A binder for this site on a bacterial metalloregulator of the ArsR/SmtB transcription factor family faces mixed chemistry: nonpolar side chains on helices and strands lie among acidic and basic ones, so covering the former means accommodating the latter. All structures and outcomes here come from computation, and none has been confirmed by experiment.

Target sequence: MSTVTKTRPPAADATAGTDETGDDTAAIAKALGHPARIQIVRLLLEKQSCFGCDMVDEVKLAQSTVSEHLRILKSAGIITGEIERPRVCYSLNAASLVPLAALLNAVFDKDSRGELSGSICCPPSNADPAQP

Starting minibinder, 90 residues: SMSLEEYDEKFFYLFGKLQAFEEAGLKLSDYDELEKLKKQAIKAHDKLVKQYPNDYDGRNLIFAYDFMIDEFDDALDELKEMRRRAKANN

Here is the predicted structure of the unmutated complex.
């Protein structure tokens, strides 16, 4: 059973923010957009690092399913794997999450100033009511 | 059929080859050899899954092969991008 089927961005080992995507925030959010992947992130937060086989036992999913989720997280740079022969040890890469954290913090900042809600849809940098 | 030790030795050989290509700097001429090595890794992985699906050491090796195949894909994707950029500049 070959579980490595999807082409990934080449940026996994390249410098952060490859010229081809231009938006690491969306890639990070997409990679986190699955309950099992959130569960894996929470597990690694708790344990600091974990072998893939032990992770399978903890999250109670089929091994091929866990392997695919790990591939997705690794491709986005959210986790790293290191060979500790014959095992792979996975851990979180906190630096990868900075663009998403910045977006979330901007939202919370605006909320703390009472600036998220208003009675006017698309309020004025342009007061023209014809703007969609 | 191969033992777990033989799968481990094969993993080390294949991953070592990939690492050597990456250390030397990936070139477009490397594509066919990297694809050939990736196919060998997939073949071994698929046999390993059938032979040792419930063995703890076997399951760890399956993860290691998945990780290596993923690294092969990353290298091949980098070469595809390199080729695409080279053609776009012409």
């Amino acid at each position: 059973m070959s579980t490595v089927t999807k082409t990934r961005p080449p940026a996994a080992d390249a410098t952060a923010g490859t010229d081809e995507t231009g938006d690491d925030t969306a890639a990070i959010a997409k990679a986190l957009g699955h309950p099992a992947r959130i569960q894996i992130v929470r597990l690694l937060l708790e344990k600091q690092s974990c072998f893939g086989c032990d992770m399978v036992d903890e999250v109670k999913l089929a091994q091929s399913t866990v392997s695919e989720h790990l591939r997705i997280l690794k491709s986005a740079g959210i986790i790293t794997g290191e060979i500790e022969r014959p095992r792979v040890c996975y851990s979180l890469n906190a630096a990868s999450l900075v663009p998403l954290a910045a977006l979330l913090n901007a939202v919370f900042d605006k909320d703390s100033r009472g600036e998220l809600s208003g009675s006017i849809c698309c309020p004025p940098s342009n007061a023209d009511p014809a703007q969609p | 059929s191969m033992s777990l030790e033989e799968y481990d030795e094969k993993f080390f050989y294949l991953f070592g080859k990939l690492q050597a290509f990456e250390e030397a700097g990936l070139k477009l001429s490397d594509y066919d050899e990297l694809e050939k090595l990736k196919k060998q890794a997939i073949k071994a992985h698929d046999k390993l899954v059938k032979q040792y699906p419930n063995d703890y050491d076997g399951r760890n090796l399956i993860f290691a092969y998945d990780f290596m195949i993923d690294e092969f894909d990353d290298a091949l994707d980098e070469l595809k991008e390199m080729r695409r950029r080279a053609k776009a500049n012409n």

The binder meets the target mainly through helix 3, while helix 1 rests against target I83 and R85. Each mutant is built on and compared with the current lead, initially the starting design.

## Mutant 1: F63Y

F63Y, in helix 3, ranks lower than the starting design. Both rings lie against target G52, C53, V56, Q63, V66, S67 and L70. Tyrosine adds a hydrogen bond to the target Q63 backbone, but binder D70 loses target R71. The new bond may not repay the cost of fitting a hydroxyl here.

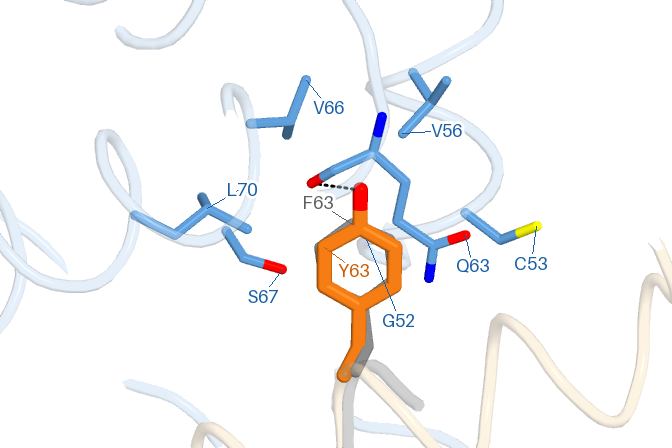
F63Y beside target V56, Q63 and L70, with the old side chain gray, the new one orange and target residues blue. In every panel, a dashed line is a polar contact in that particular model; the text counts only contacts that most of the models share.

## Mutant 2: D46E/R85K

D46E/R85K leaves the ranking essentially unchanged. These binder positions, in helices 2 and 3, keep their charges and make no lasting contact with the target before or after.

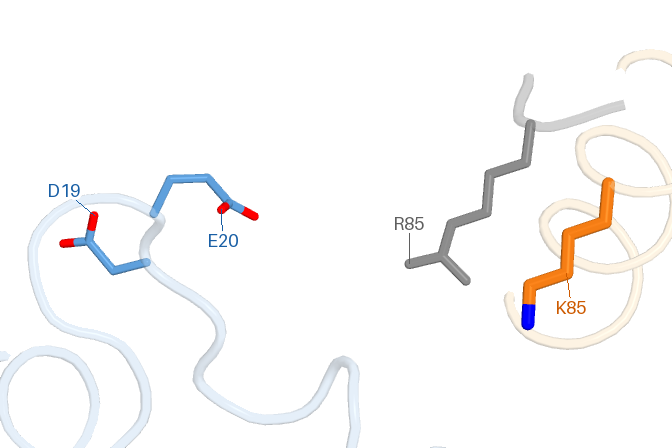
Binder replacement R85K, with target D19 and E20.

## Mutant 3: F63M

F63M ranks higher and becomes the current lead. Methionine keeps only target G52, V56 and Q63 from the ring's partners. The binder shifts: its N60 gains a hydrogen bond to the target C53 backbone and its F67 reaches target Y90, although L61 eases off target P86. A slimmer, flexible side chain may let the helix settle better.

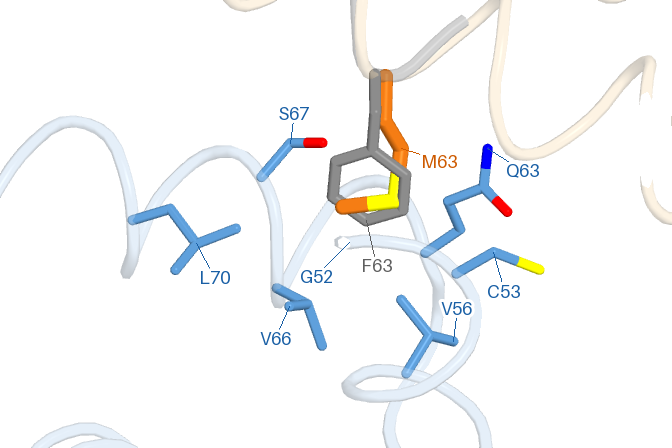
F63M among target G52, V56, Q63 and L70.

## Mutant 4: A64M

With A64M, in helix 3, the design ranks about level with the current lead. Alanine only grazes target P86 and V88, whereas methionine lies against both, plus I83, R85 and R87. Losses elsewhere, including the contacts binder N60 and F67 have just gained, may cancel the benefit.

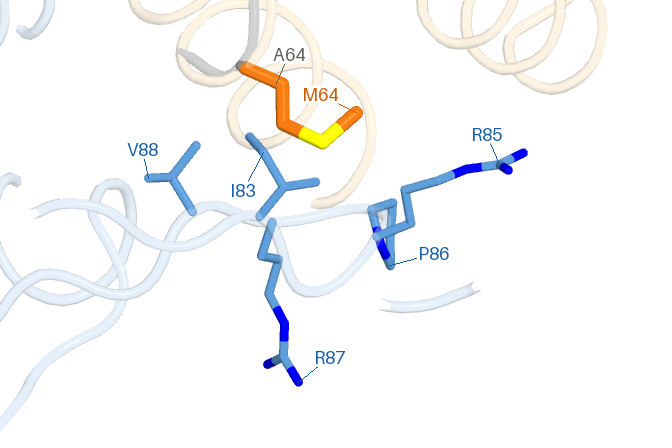
A64M with target I83, P86 and V88, the old binder overlaid on the new pose.

## Mutant 5: F15L/F67R

F15L/F67R ranks far lower. In the current lead, F15 in helix 1 touches target I83, and F67 in helix 3 covers target K74, G81, I83, V88 and Y90. The mutant cannot be placed reliably, so its contacts are unknown. Arginine plausibly suits a largely nonpolar patch beside a lysine poorly, but the two replacements cannot be separated.

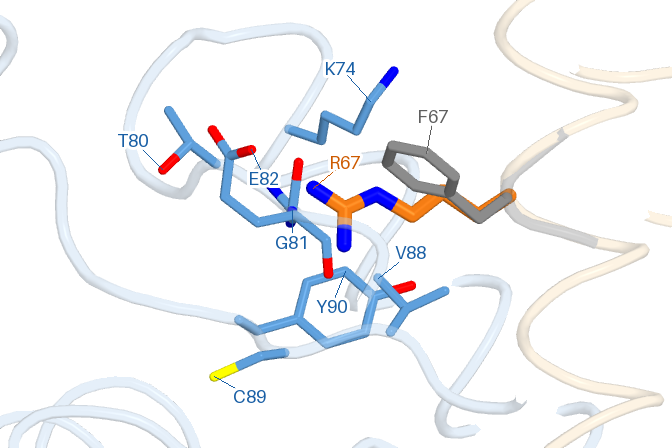
F67R overlaid on the earlier pose, near target K74, V88 and Y90.

## Mutant 6: L61I

L61I, in helix 3, makes little difference to the ranking. Isoleucine sits more fully on target P86, and binder M63 reaches target C53. These gains may be offset as binder N60 loses its hydrogen bond and Y56 its packing against target D54.

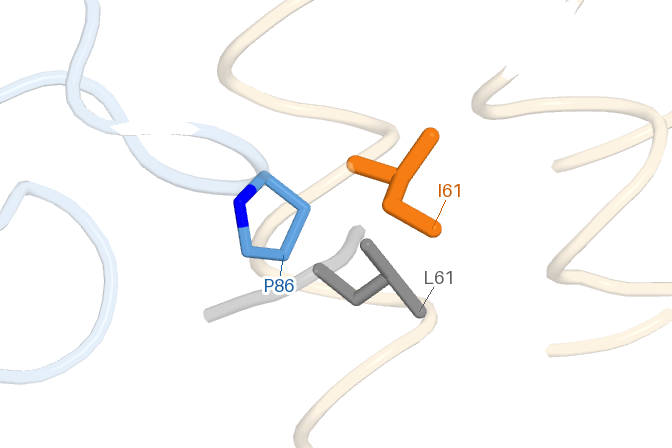
L61I beside target P86.

## Mutant 7: Y56H

The helix 3 replacement Y56H ranks lower. Tyrosine rests on target C53 and D54 and hydrogen-bonds to the latter, while the shorter histidine holds no steady contact. Binder R59 and N60 also lose interactions with target C53, suggesting that this end of the interface loosens.

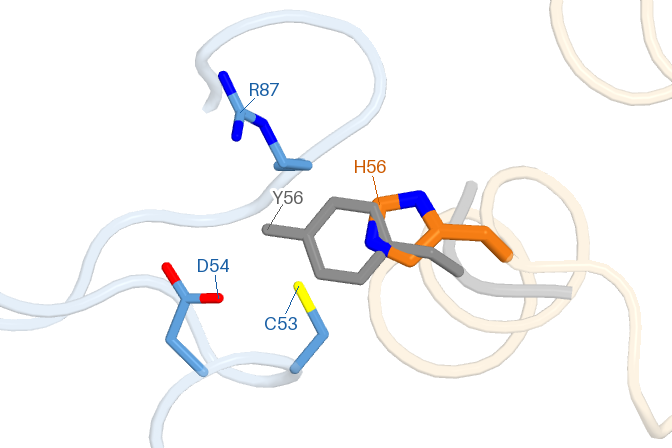
Y56H with target C53, D54 and R87.

## Mutant 8: Y56H/R59H

Y56H/R59H ranks on a par with the current lead. Position 59, also in helix 3, loses its salt bridge to target D57 and its hydrogen bonds to target Q63. However, the binder moves, placing H56 on target C53, I62 on target Q63 and M63 on target V66. This repacking may make up for the cost of Y56H alone.

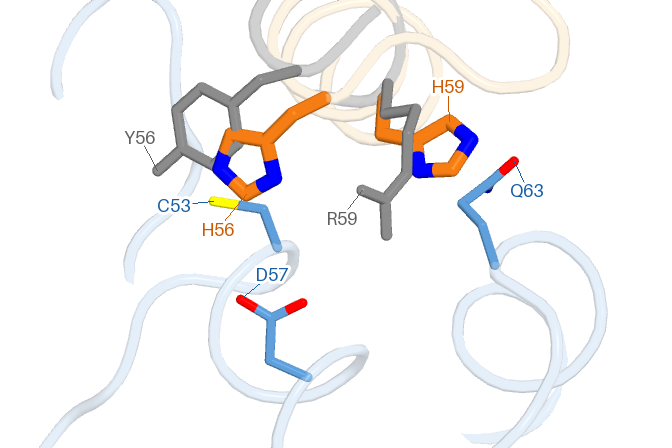
Y56H/R59H with target C53, D57 and Q63, the old binder overlaid on the new pose.

## Mutant 9: F21K/A86L

The design ranks lower with F21K/A86L, in helices 1 and 3. Neither position steadily touches the target, yet the pose changes: binder D8 loses target R85 and F11 loses target I83, while other contacts form with target R8 and R85. The effect appears indirect, and the contacts do not reveal its cause.

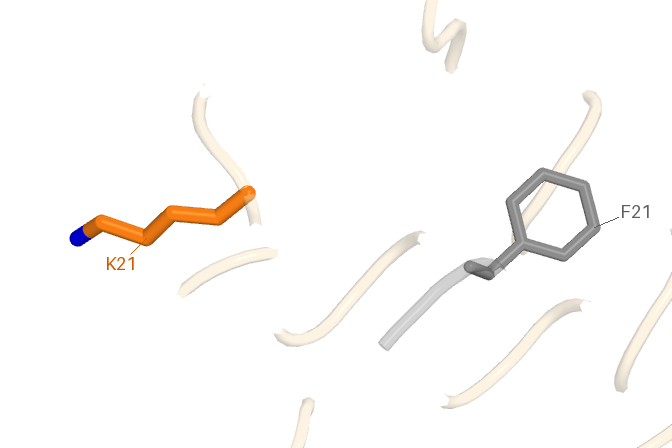
F21K, with the old binder overlaid on the new pose and no target residue near enough to draw.

## Mutant 10: M63W/A64S

M63W/A64S ranks far below the current lead. Tryptophan spreads as far as target V88 and Y90, hydrogen-bonding to Y90, and serine bonds to the target P86 backbone. Meanwhile, binder Y56 and R59 lose their packing on target C53. Bulk at 63 may displace them, though serine could share the blame. Added contacts need not improve a design.

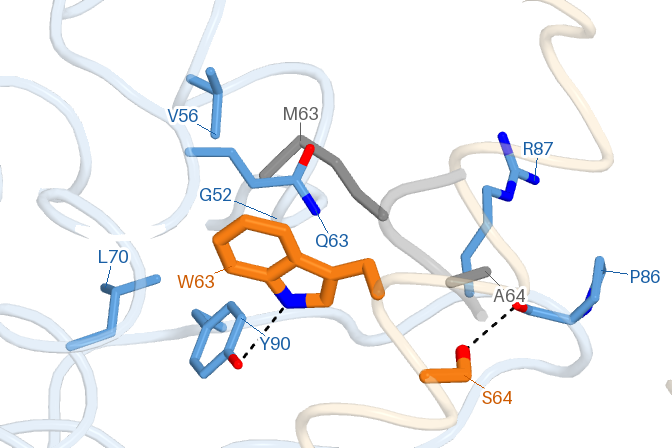
M63W/A64S with target V56, Q63, P86 and Y90.

## Mutant 11: R59H

On its own, R59H ranks about the same. Histidine stays against target C53 and Q63 but lacks arginine's salt bridge and hydrogen bonds. Neighbors may compensate, since binder I62 and D66 engage target Q63 and M63 reaches target V66.

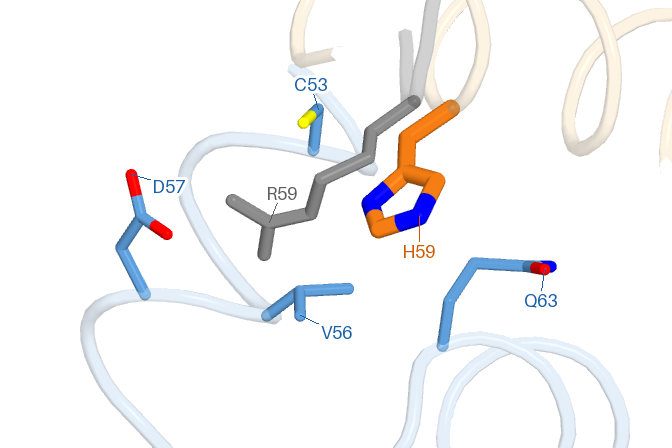
R59H beside target C53, D57 and Q63.

## Mutant 12: F12A

F12A, in helix 1, ranks higher and joins F63M in the current lead. Alanine still touches target R85, which binder F11 now reaches too, and binder L61 settles onto target P86. Removing the ring probably lets this target loop nestle closer.

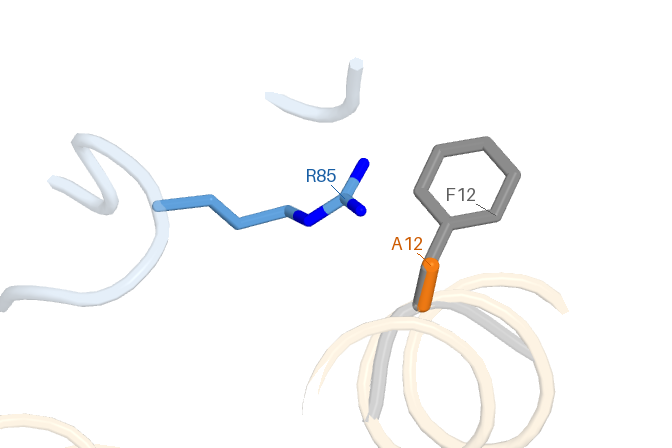
F12A with target R85, the old binder overlaid on the new pose.

## Mutant 13: A64F

A64F ranks far lower than the new lead. Where alanine hardly reaches the target, phenylalanine covers target I83 and R85 through V88. But binder F11 loses target I83 and R85, and A12 also loses R85, suggesting that the rigid ring crowds out helix 1.

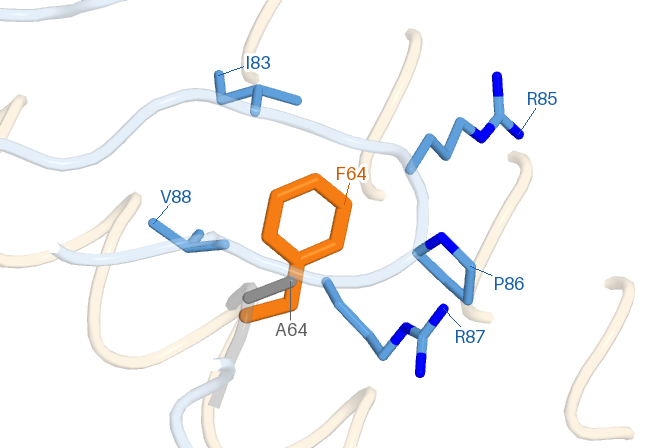
A64F against target I83, R85 and V88.

## Mutant 14: E22D

The ranking holds steady with E22D, in helix 1. The shorter aspartate gives up glutamate's salt bridge to target R8, which therefore seems to contribute little.

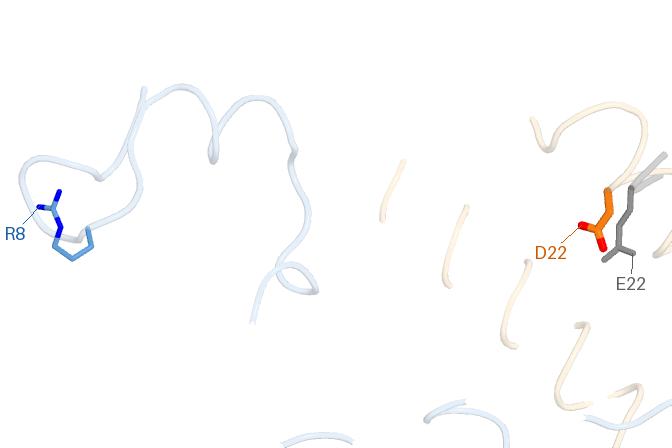
E22D with target R8.

## Mutant 15: E71Y/R85K

E71Y/R85K, both in helix 3, ranks lower. Position 71 trades a salt bridge with target K74 for packing on target K6, while binder position 85 loses only a glancing contact with target A14. The lost charge pair is the likelier cause, though E71Y is not tested alone.

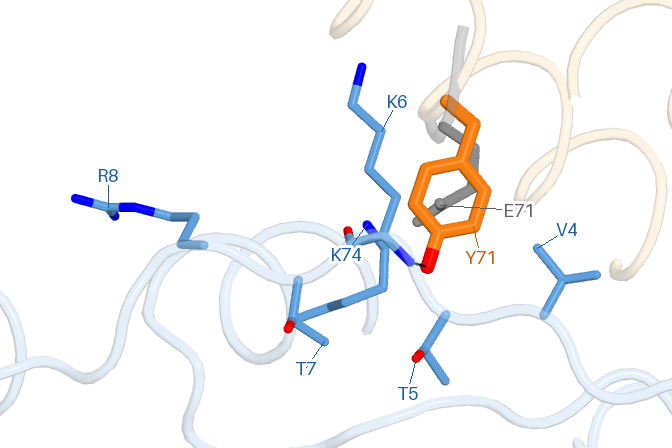
E71Y near target K6, R8 and K74.

## Mutant 16: A64M

A64M, now on the lead carrying F12A, again ranks level. Methionine extends over target I83 and R85 through V88, this time without losses elsewhere. The contacts do not explain why this brings no gain.

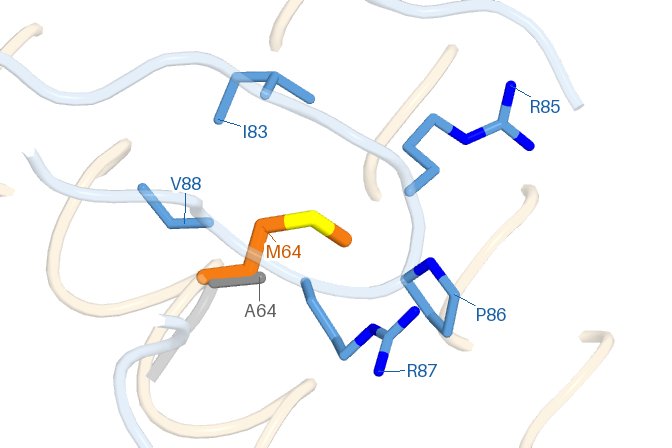
A64M against target I83, P86 and V88.

## Mutant 17: L61I/A64M

L61I/A64M ranks higher, and both replacements enter the current lead. Isoleucine stays on target P86 without leucine's backbone hydrogen bond, and methionine covers the same stretch as before. A64M alone is neutral, as is L61I on an earlier lead, so the two may fit this loop cooperatively.

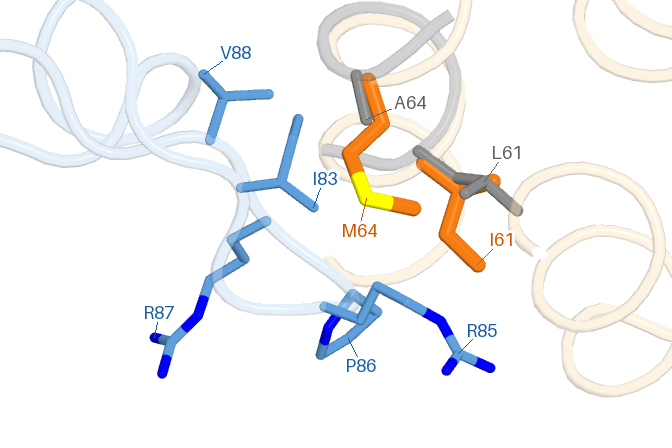
L61I/A64M around target I83, R85, P86 and V88.

## Mutant 18: D8W/Y56W

With D8W/Y56W, in helices 1 and 3, the design ranks far lower. The tryptophans still touch target R85 and C53, respectively, but the salt bridge to R85 and the hydrogen bond to target D54 disappear. Binder F11, A12 and R59 also lose packing. Both bulk and lost polar pairing may matter, and neither replacement is isolated.

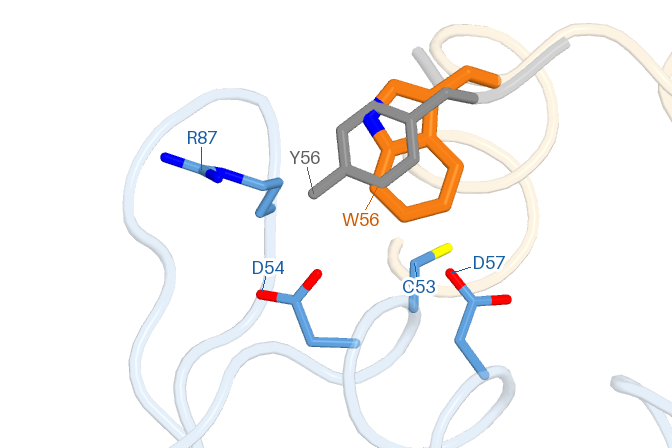
Y56W beside target C53, D54 and D57.

## What this target wants

The best design is mutant 17, which carries F12A/L61I/F63M/A64M. It ranks far higher than the start, and its interface is predicted with confidence.

Final sequence: SMSLEEYDEKFAYLFGKLQAFEEAGLKLSDYDELEKLKKQAIKAHDKLVKQYPNDYDGRNIIMMYDFMIDEFDDALDELKEMRRRAKANN

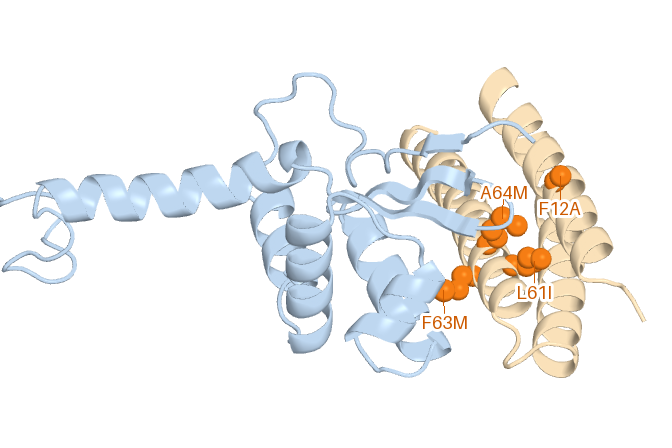
The final complex, with the target pale blue, the binder pale orange and side chains that differ from the start as orange spheres.

The predictions favor a nonpolar center on helix 3 with carefully sized side chains: flexible M63 against target G52, V56 and Q63, and I61 together with M64 at the target P86 loop. Binder F67 covers target I83, V88 and Y90, while F11 and F15 meet I83 from helix 1. A small residue is preferred at binder position 12, beside target R85.

Around this center, the favored designs keep polar partners: binder D8 for target R85, Y56 for target D54 and E71 for target K74, although the evidence for both acids comes from paired replacements. The salt bridges of binder E22 and R59 appear dispensable. The predictions argue against aromatic rings at binder positions 63 and 64, against bulk that displaces neighboring contacts and, less certainly, against a positive charge at binder position 67.